Designing a minibinder against a Bacillaceae thioredoxin family protein

The target is a thioredoxin family protein from Bacillaceae.

Target sequence: MQEITSAEELENVLDDNMQRAFLLLIKAPRCTVCEAVEQQLTSFMNAYSSVIVNKISLEKVPSVSGKFLVFAAPTILIFKGGKEVWRGSRFISYDEMERVFRNM

Starting binder sequence: DRDRLFRVLGRVYSRVERVAIRALRDGSLSEESRRVIREDFSKIIEVFDRLFDAIEEGNEREVLENAAELFSLIAEFFRKIARLQ

Backbone model:
Amino acid sequence: MQEITSAEELENVLDDNMQRAFLLLIKAPRCTVCEAVEQQLTSFMNAYSSVIVNKISLEKVPSVSGKFLVFAAPTILIFKGGKEVWRGSRFISYDEMERVFRNM
Amino acid sequence: DRDRLFRVLGRVYSRVERVAIRALRDGSLSEESRRVIREDFSKIIEVFDRLFDAIEEGNEREVLENAAELFSLIAEFFRKIARLQ
Repeated sequence: MQEITSAEELENVLDDNMQRAFLLLIKAPRCTVCEAVEQQLTSFMNAYSSVIVNKISLEKVPSVSGKFLVFAAPTILIFKGGKEVWRGSRFISYDEMERVFRNM
Repeated sequence: DRDRLFRVLGRVYSRVERVAIRALRDGSLSEESRRVIREDFSKIIEVFDRLFDAIEEGNEREVLENAAELFSLIAEFFRKIARLQ
């Protein structure tokens, strides 16, 4: 899972992937749940190879919290056509995510 | 039945968060209204955290106390959001 490390990189990735589904995992430092979710998400997304999957750290790119109104970590955002179509925070429902991807 | 309880609370959290996000993205809201929404939701998050910790520790008294506080805060939060409509 590639990491986005700057606000400029985030904007470029969003612009470059307007035509595809894009998933962003937002992590906080010293967050055990975030590490568990990253592992689970990596396995889950193997079935969805057409979706671009990146992670971003609130410590490295603090502006992401204001940009997307992120109040808790971990948070997963799914975009299609440049618009947020789903989010999950703290307790991630992979059943909901499966439904999102199926309806794309 | 801790896993089931966590899943139910996760769904509650997601609903409250989506309400908060929708309200904060309303361009017609004053900065004061946005500040109040952020403060109220932050307090709800704190109580969620205490509730999750109490469940993990098996502290039944704290589970009930924090659940009562959580639902009281959520109810008041929804009333405030409704008044902004």

Nothing here has been measured: every structure and outcome is a computer prediction.

Q: What does S42Y, in the binder's second helix, do?

A: It ranks about level with the starting design, which remains the parent. S42 has no consistent contact with the target, while the tyrosine reaches F71 in a target loop. Binder I21, L24, F41 and I45 already touch that ring, so another partner may add little.

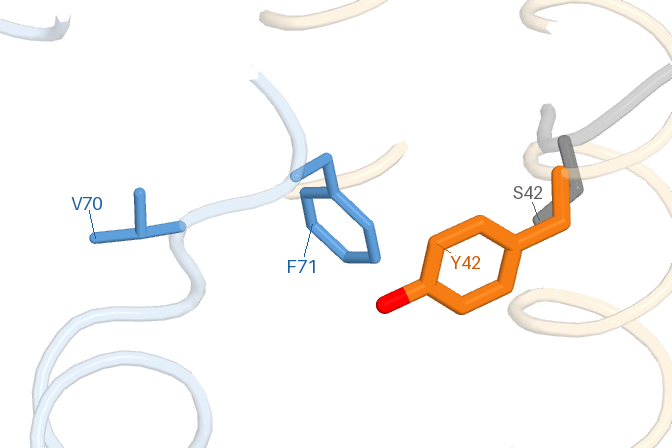
S42Y with target V70 and F71, showing the old side chain in gray, the new one in orange and target residues in blue. Throughout, dashed lines are the polar contacts of just the one model drawn; the description keeps to bonds found in a majority of the models.

Q: How does I21V, in the first helix, fare?

A: It ranks higher and becomes the parent. Valine is one carbon smaller but touches the same target residues, L69, F71 and R87. The gains come elsewhere: binder Y13 meets target A72, binder S14 hydrogen-bonds to the backbone of target S89, and binder R15 forms a salt bridge with target E96. The smaller side chain may let the helix settle more snugly.

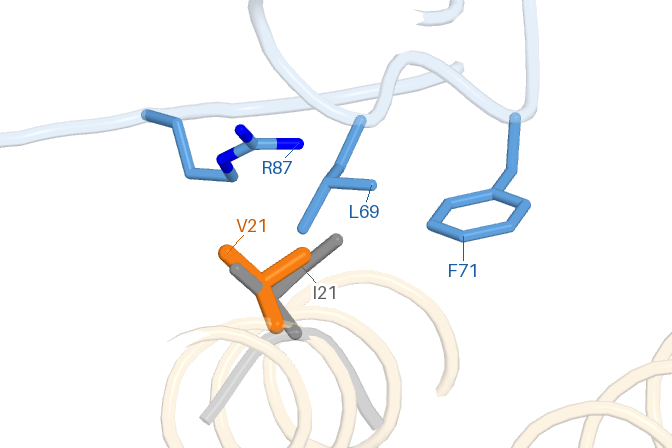
I21V with target L69, F71 and R87.

Q: What happens with R7E, near the start of the first helix?

A: The ranking hardly moves, and the parent stays. R7 has no lasting hold on the target. The glutamate lies against target F91, while binder F52 loses its contact with that ring, an apparently even trade.

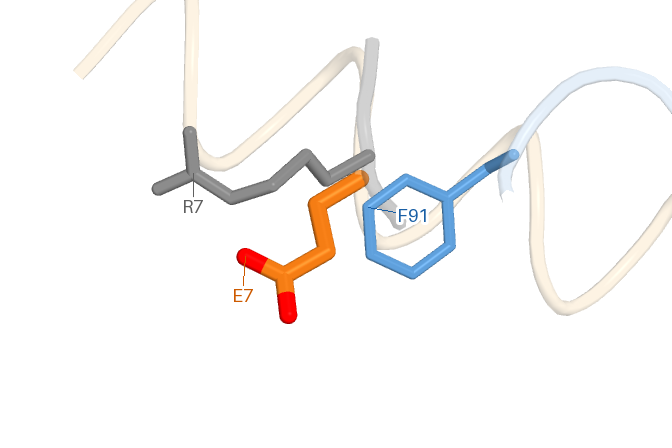
R7E with target F91.

Q: What about Y13K in the first helix?

A: It scores far below the parent. The tyrosine rests against target A72, S89 and R90, whereas lysine makes only a hydrogen bond to S89. Binder S14 shifts its backbone hydrogen bond from target S89 to R87, and binder R15 loses target E96. A thin, flexible chain probably cannot replace the ring's broad surface, despite new contacts from binder R11 and R18.

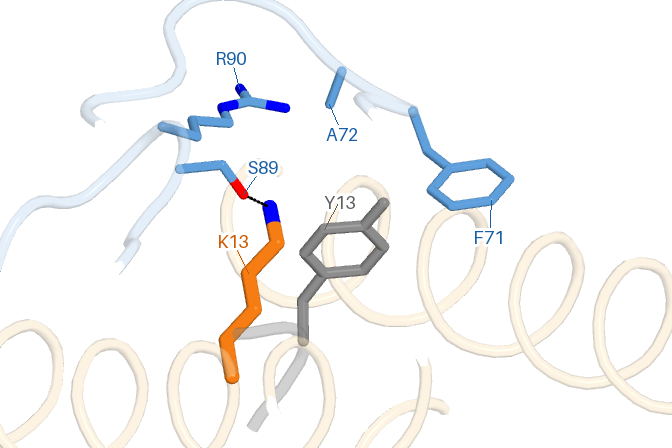
Y13K with target F71, A72, S89 and R90.

Q: How does F41D, in the second helix, compare?

A: It ranks much lower. Both side chains touch target F71, but aspartate puts a charge where two aromatic rings meet in the parent. Shielding that charge from water is probably costly. Binder S14 and R15 also lose their links to target S89 and E96.

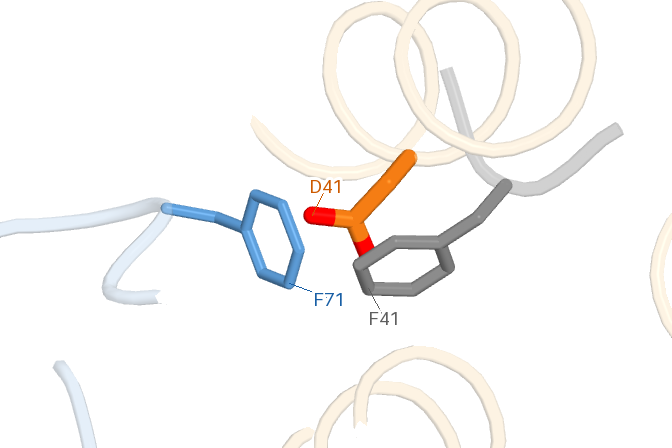
F41D with target F71.

Q: What comes of E17F in the first helix?

A: The design falls far below the parent. E17 does three jobs on the target: it lies against F71, forms a salt bridge with R87 and hydrogen-bonds to S89. Phenylalanine can make neither polar interaction, a likely reason for the drop. The predicted complex is too uncertain to say what the ring touches.

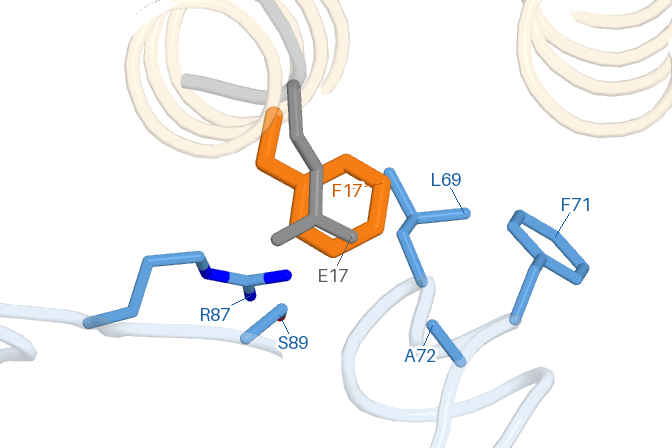
E17F with target L69, F71, A72, R87 and S89.

Q: Where does R38I, in the second helix, rank?

A: It comes out about even and is not kept. R38 only grazes target L69, and isoleucine finds no regular partner, so this position seems peripheral. Binder E17 and R25 lose contact with target F71 and L69, respectively, at no evident cost.

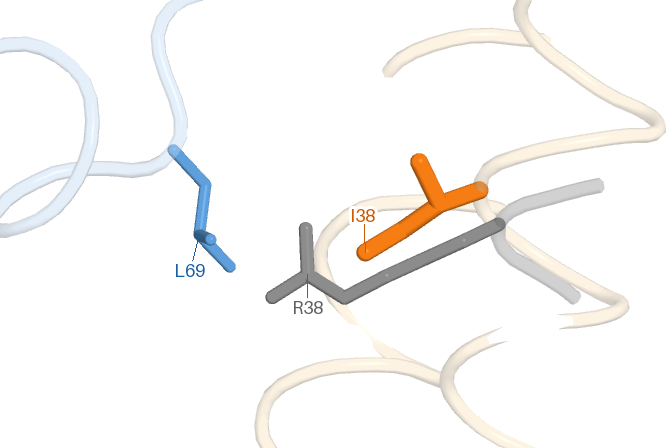
R38I with target L69.

Q: What is the effect of R25F in the first helix?

A: It scores far below the parent. R25 touches target L69, hydrogen-bonds to the backbone of target F68 and forms a salt bridge with target E84, although it sits near the like charge of target R87. Phenylalanine removes that repulsion and lies against F68 and L69, but gives up both polar links, which appear to matter more. Binder S14 and R15 lose their polar contacts too.

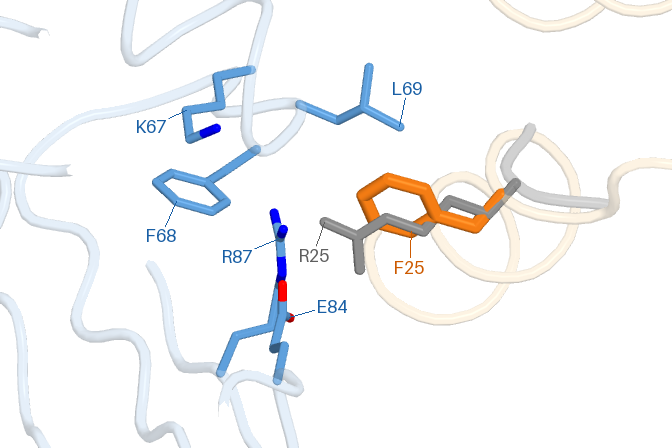
R25F with target K67, F68, L69, E84 and R87.

Q: How does R18W, also in the first helix, do?

A: It ranks lower. R18 lies along target R87, hydrogen-bonds to its backbone and pairs with the negative charge of target E96. Tryptophan keeps none of this and merely brushes target E84, and the contacts gained with I21V disappear. A long, flexible, positive side chain seems better suited to this polar surface.

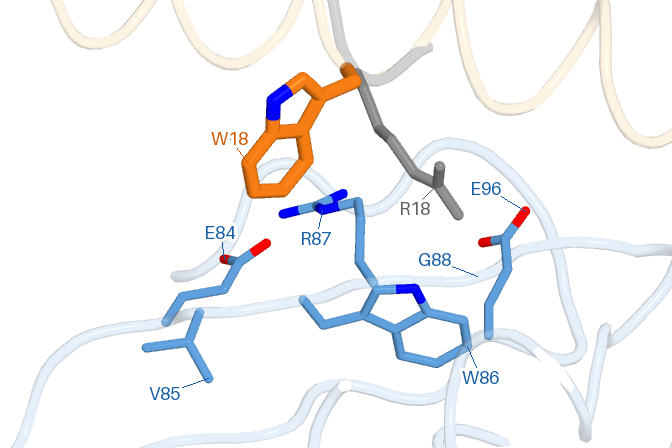
R18W with target E84, V85, W86, R87, G88 and E96.

Q: What does V21A do?

A: The ranking drops sharply. Valine sits against target L69, F71 and R87, and alanine's single methyl group probably leaves that space underfilled. This is an inference from size, because the mutant cannot be placed reliably on the target.

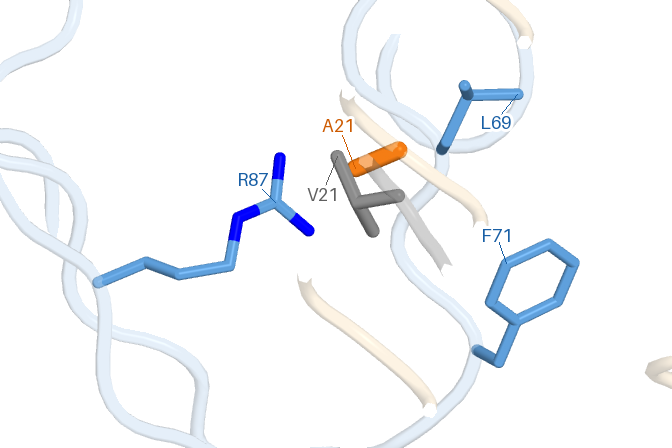
V21A with target L69, F71 and R87.

Q: And L24I, one helical turn along?

A: It scores about the same as the parent, which stays. Leucine and isoleucine are equally large and nonpolar, and both touch target L69, so the branching seems to matter little here. Binder F6 loses contact with target F91 without a noticeable penalty.

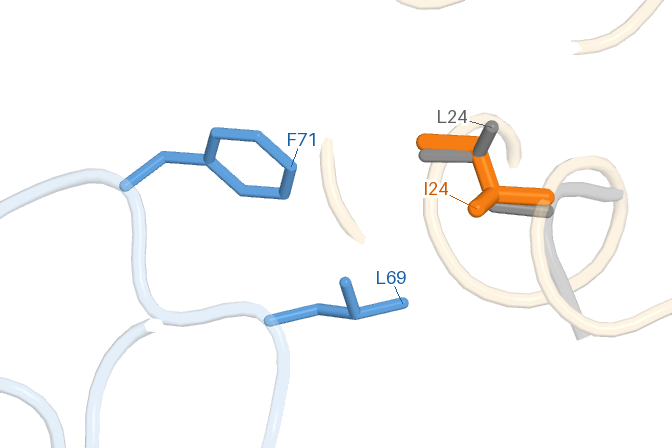
L24I with target L69 and F71.

Q: How does V21L fare?

A: It ranks far lower. Leucine still touches target L69 and R87 but misses F71, and the contacts that came with I21V are lost. Isoleucine is the same size and does reach F71, so shape is the likelier problem. Valine and isoleucine both branch next to the backbone, while leucine branches one carbon farther out.

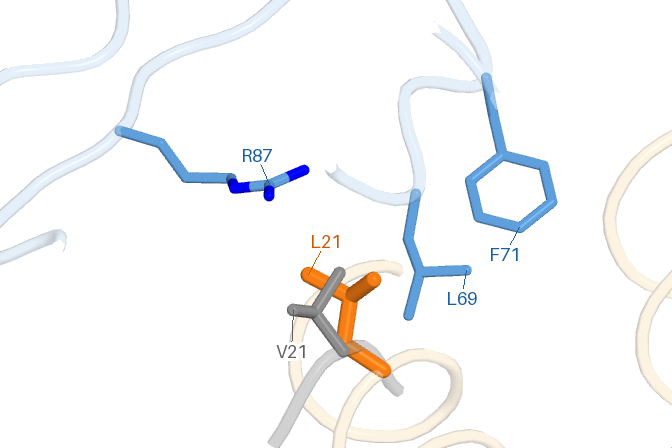
V21L with target L69, F71 and R87.

Q: What happens with S14N in the first helix?

A: It scores far above the parent and takes its place, so the design now carries I21V+S14N. Serine hydrogen-bonds to the backbone of target S89, and asparagine bonds to the backbones of both S89 and F91. Its longer reach and its amide, which can both donate and accept hydrogen bonds, probably suit the place where this target strand turns into a loop. The gain comes even though binder Y13 loses target A72 and S89, and binder R15 loses target E96.

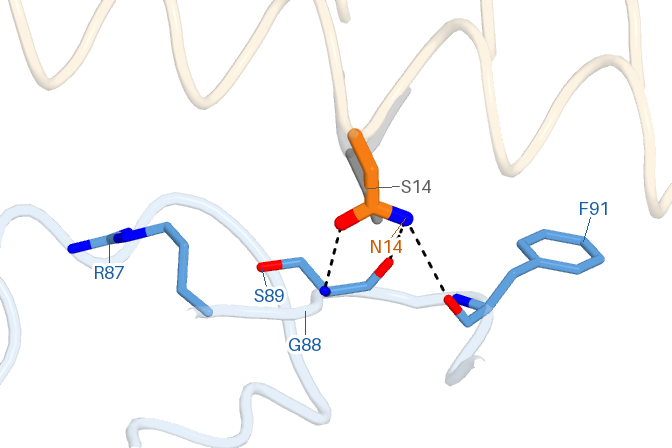
S14N with target R87, G88, S89 and F91.

Q: What about F52Y in the second helix?

A: It ranks level with the new parent and is not carried forward. F52 rests on target R90 and F91, but with a hydroxyl added the ring keeps no stable contact. Binder R11 picks up target F91 and binder Y13 regains target A72 and S89, which may compensate.

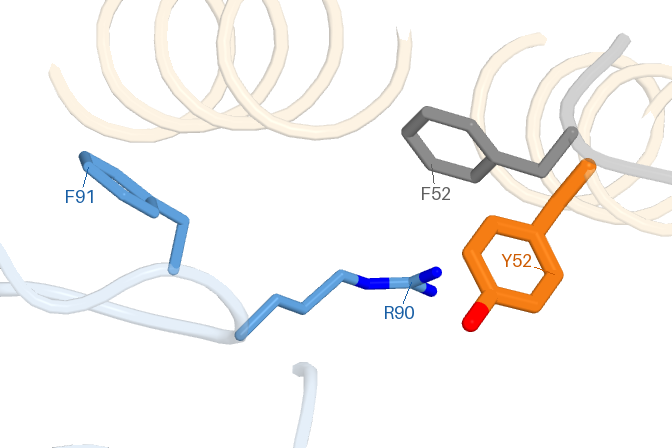
F52Y with target R90 and F91.

Q: How does R7E do on the parent that carries N14?

A: Again the ranking is essentially unchanged. R7 only skims target F91, and glutamate has no dependable contact. The charge at this position seems unimportant on either parent.

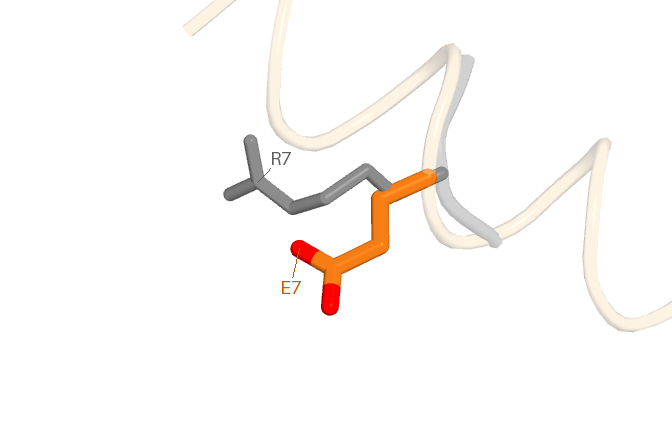
R7E, with no target residue close enough to be drawn.

Q: What does the neighboring F6D do?

A: It scores about even, and the parent stays. F6 makes only glancing contact with target F91, aspartate makes none that lasts, and binder Y13 regains target S89. The same substitution is costly at position 41, but here the charge probably stays in water at the edge of the interface.

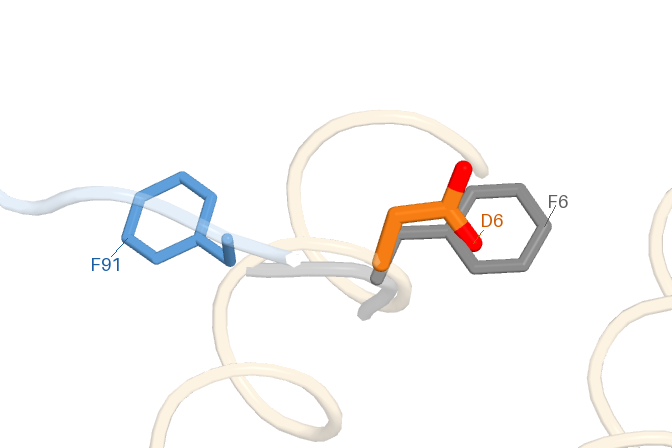
F6D with target F91.

Q: How does V21A fare with N14 in place?

A: It ranks far below the parent. Alanine only just reaches target L69, F71 and R87, all of which valine contacts fully, and binder F52 loses target R90. This supports the idea that alanine is too small, even with the help of N14.

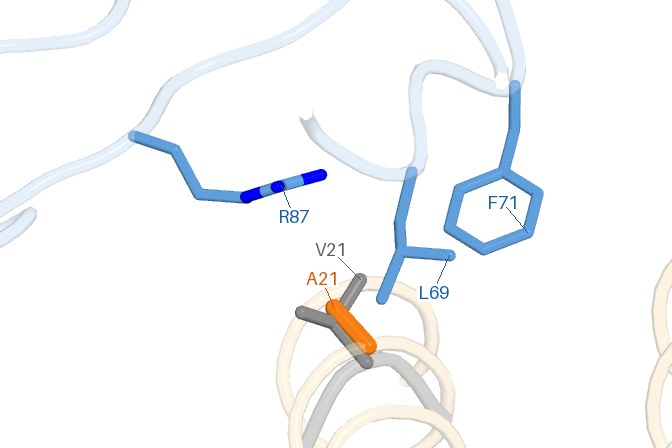
V21A with target L69, F71 and R87.

Q: What comes of R7V?

A: It makes no real difference to the ranking and is not kept. The arginine's faint contact with target F91 goes, as does that of binder E17 with target F71. Positive, negative and nonpolar side chains all rank alike at position 7, suggesting that it contributes little.

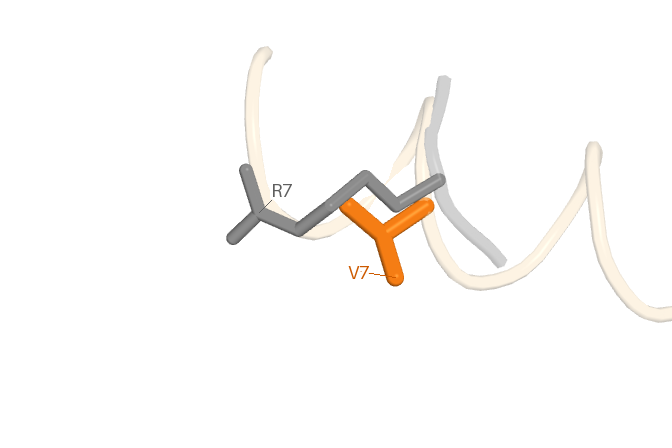
R7V, with no target residue close enough to be drawn.

Q: What is the effect of E17P?

A: It scores far below the parent. Proline gives up the glutamate's contact with target F71, its salt bridge to R87 and its hydrogen bond to S89, and only grazes R87. Binder V21 and L24 also lose target F71, and new contacts from binder Y13, N14 and F41 do not make up for it. Proline may distort the helix, but the large drop with phenylalanine too points to the missing carboxylate as a shared cause.

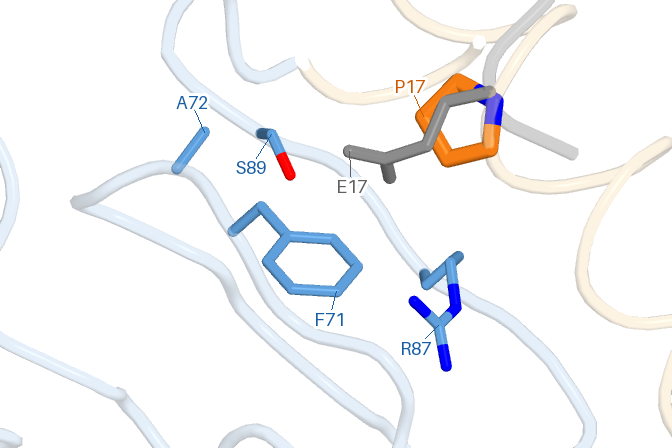
E17P with target F71, A72, R87 and S89.

The best design overall carries I21V+S14N. It ranks far above the start, and its interface is predicted with confidence.

Final binder sequence: DRDRLFRVLGRVYNRVERVAVRALRDGSLSEESRRVIREDFSKIIEVFDRLFDAIEEGNEREVLENAAELFSLIAEFFRKIARLQ

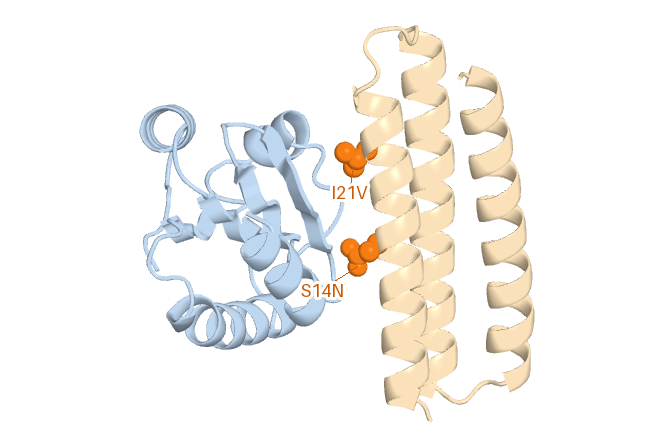
The final complex, with the target in pale blue, the binder in pale orange and the side chains that differ from the start as orange spheres.

Q: What does this target want from a binder?

A: The predictions favor nonpolar cover for target L69 and F71, flanked by polar contacts, mostly from the binder's first helix. Valine is the best fit tried at binder position 21, with isoleucine behind it, alanine apparently too small and leucine poorly shaped. Position 24 accepts leucine or isoleucine, and position 41 favors phenylalanine over a negative charge.

The favored polar residues on the binder are N14 for the backbone of target S89 and F91, E17 for target R87 and S89, R18 for target E96 and the R87 backbone, and R25 for target E84 and the F68 backbone. Binder Y13 supplies a ring against target R90. Binder D49 forms a salt bridge with that same arginine, but its importance is untested.

The predictions argue against aromatic replacements at binder positions 17, 18 and 25, proline at 17 and lysine at 13. The mutations tried at binder positions 6, 7, 38, 42 and 52 leave the ranking about where it is.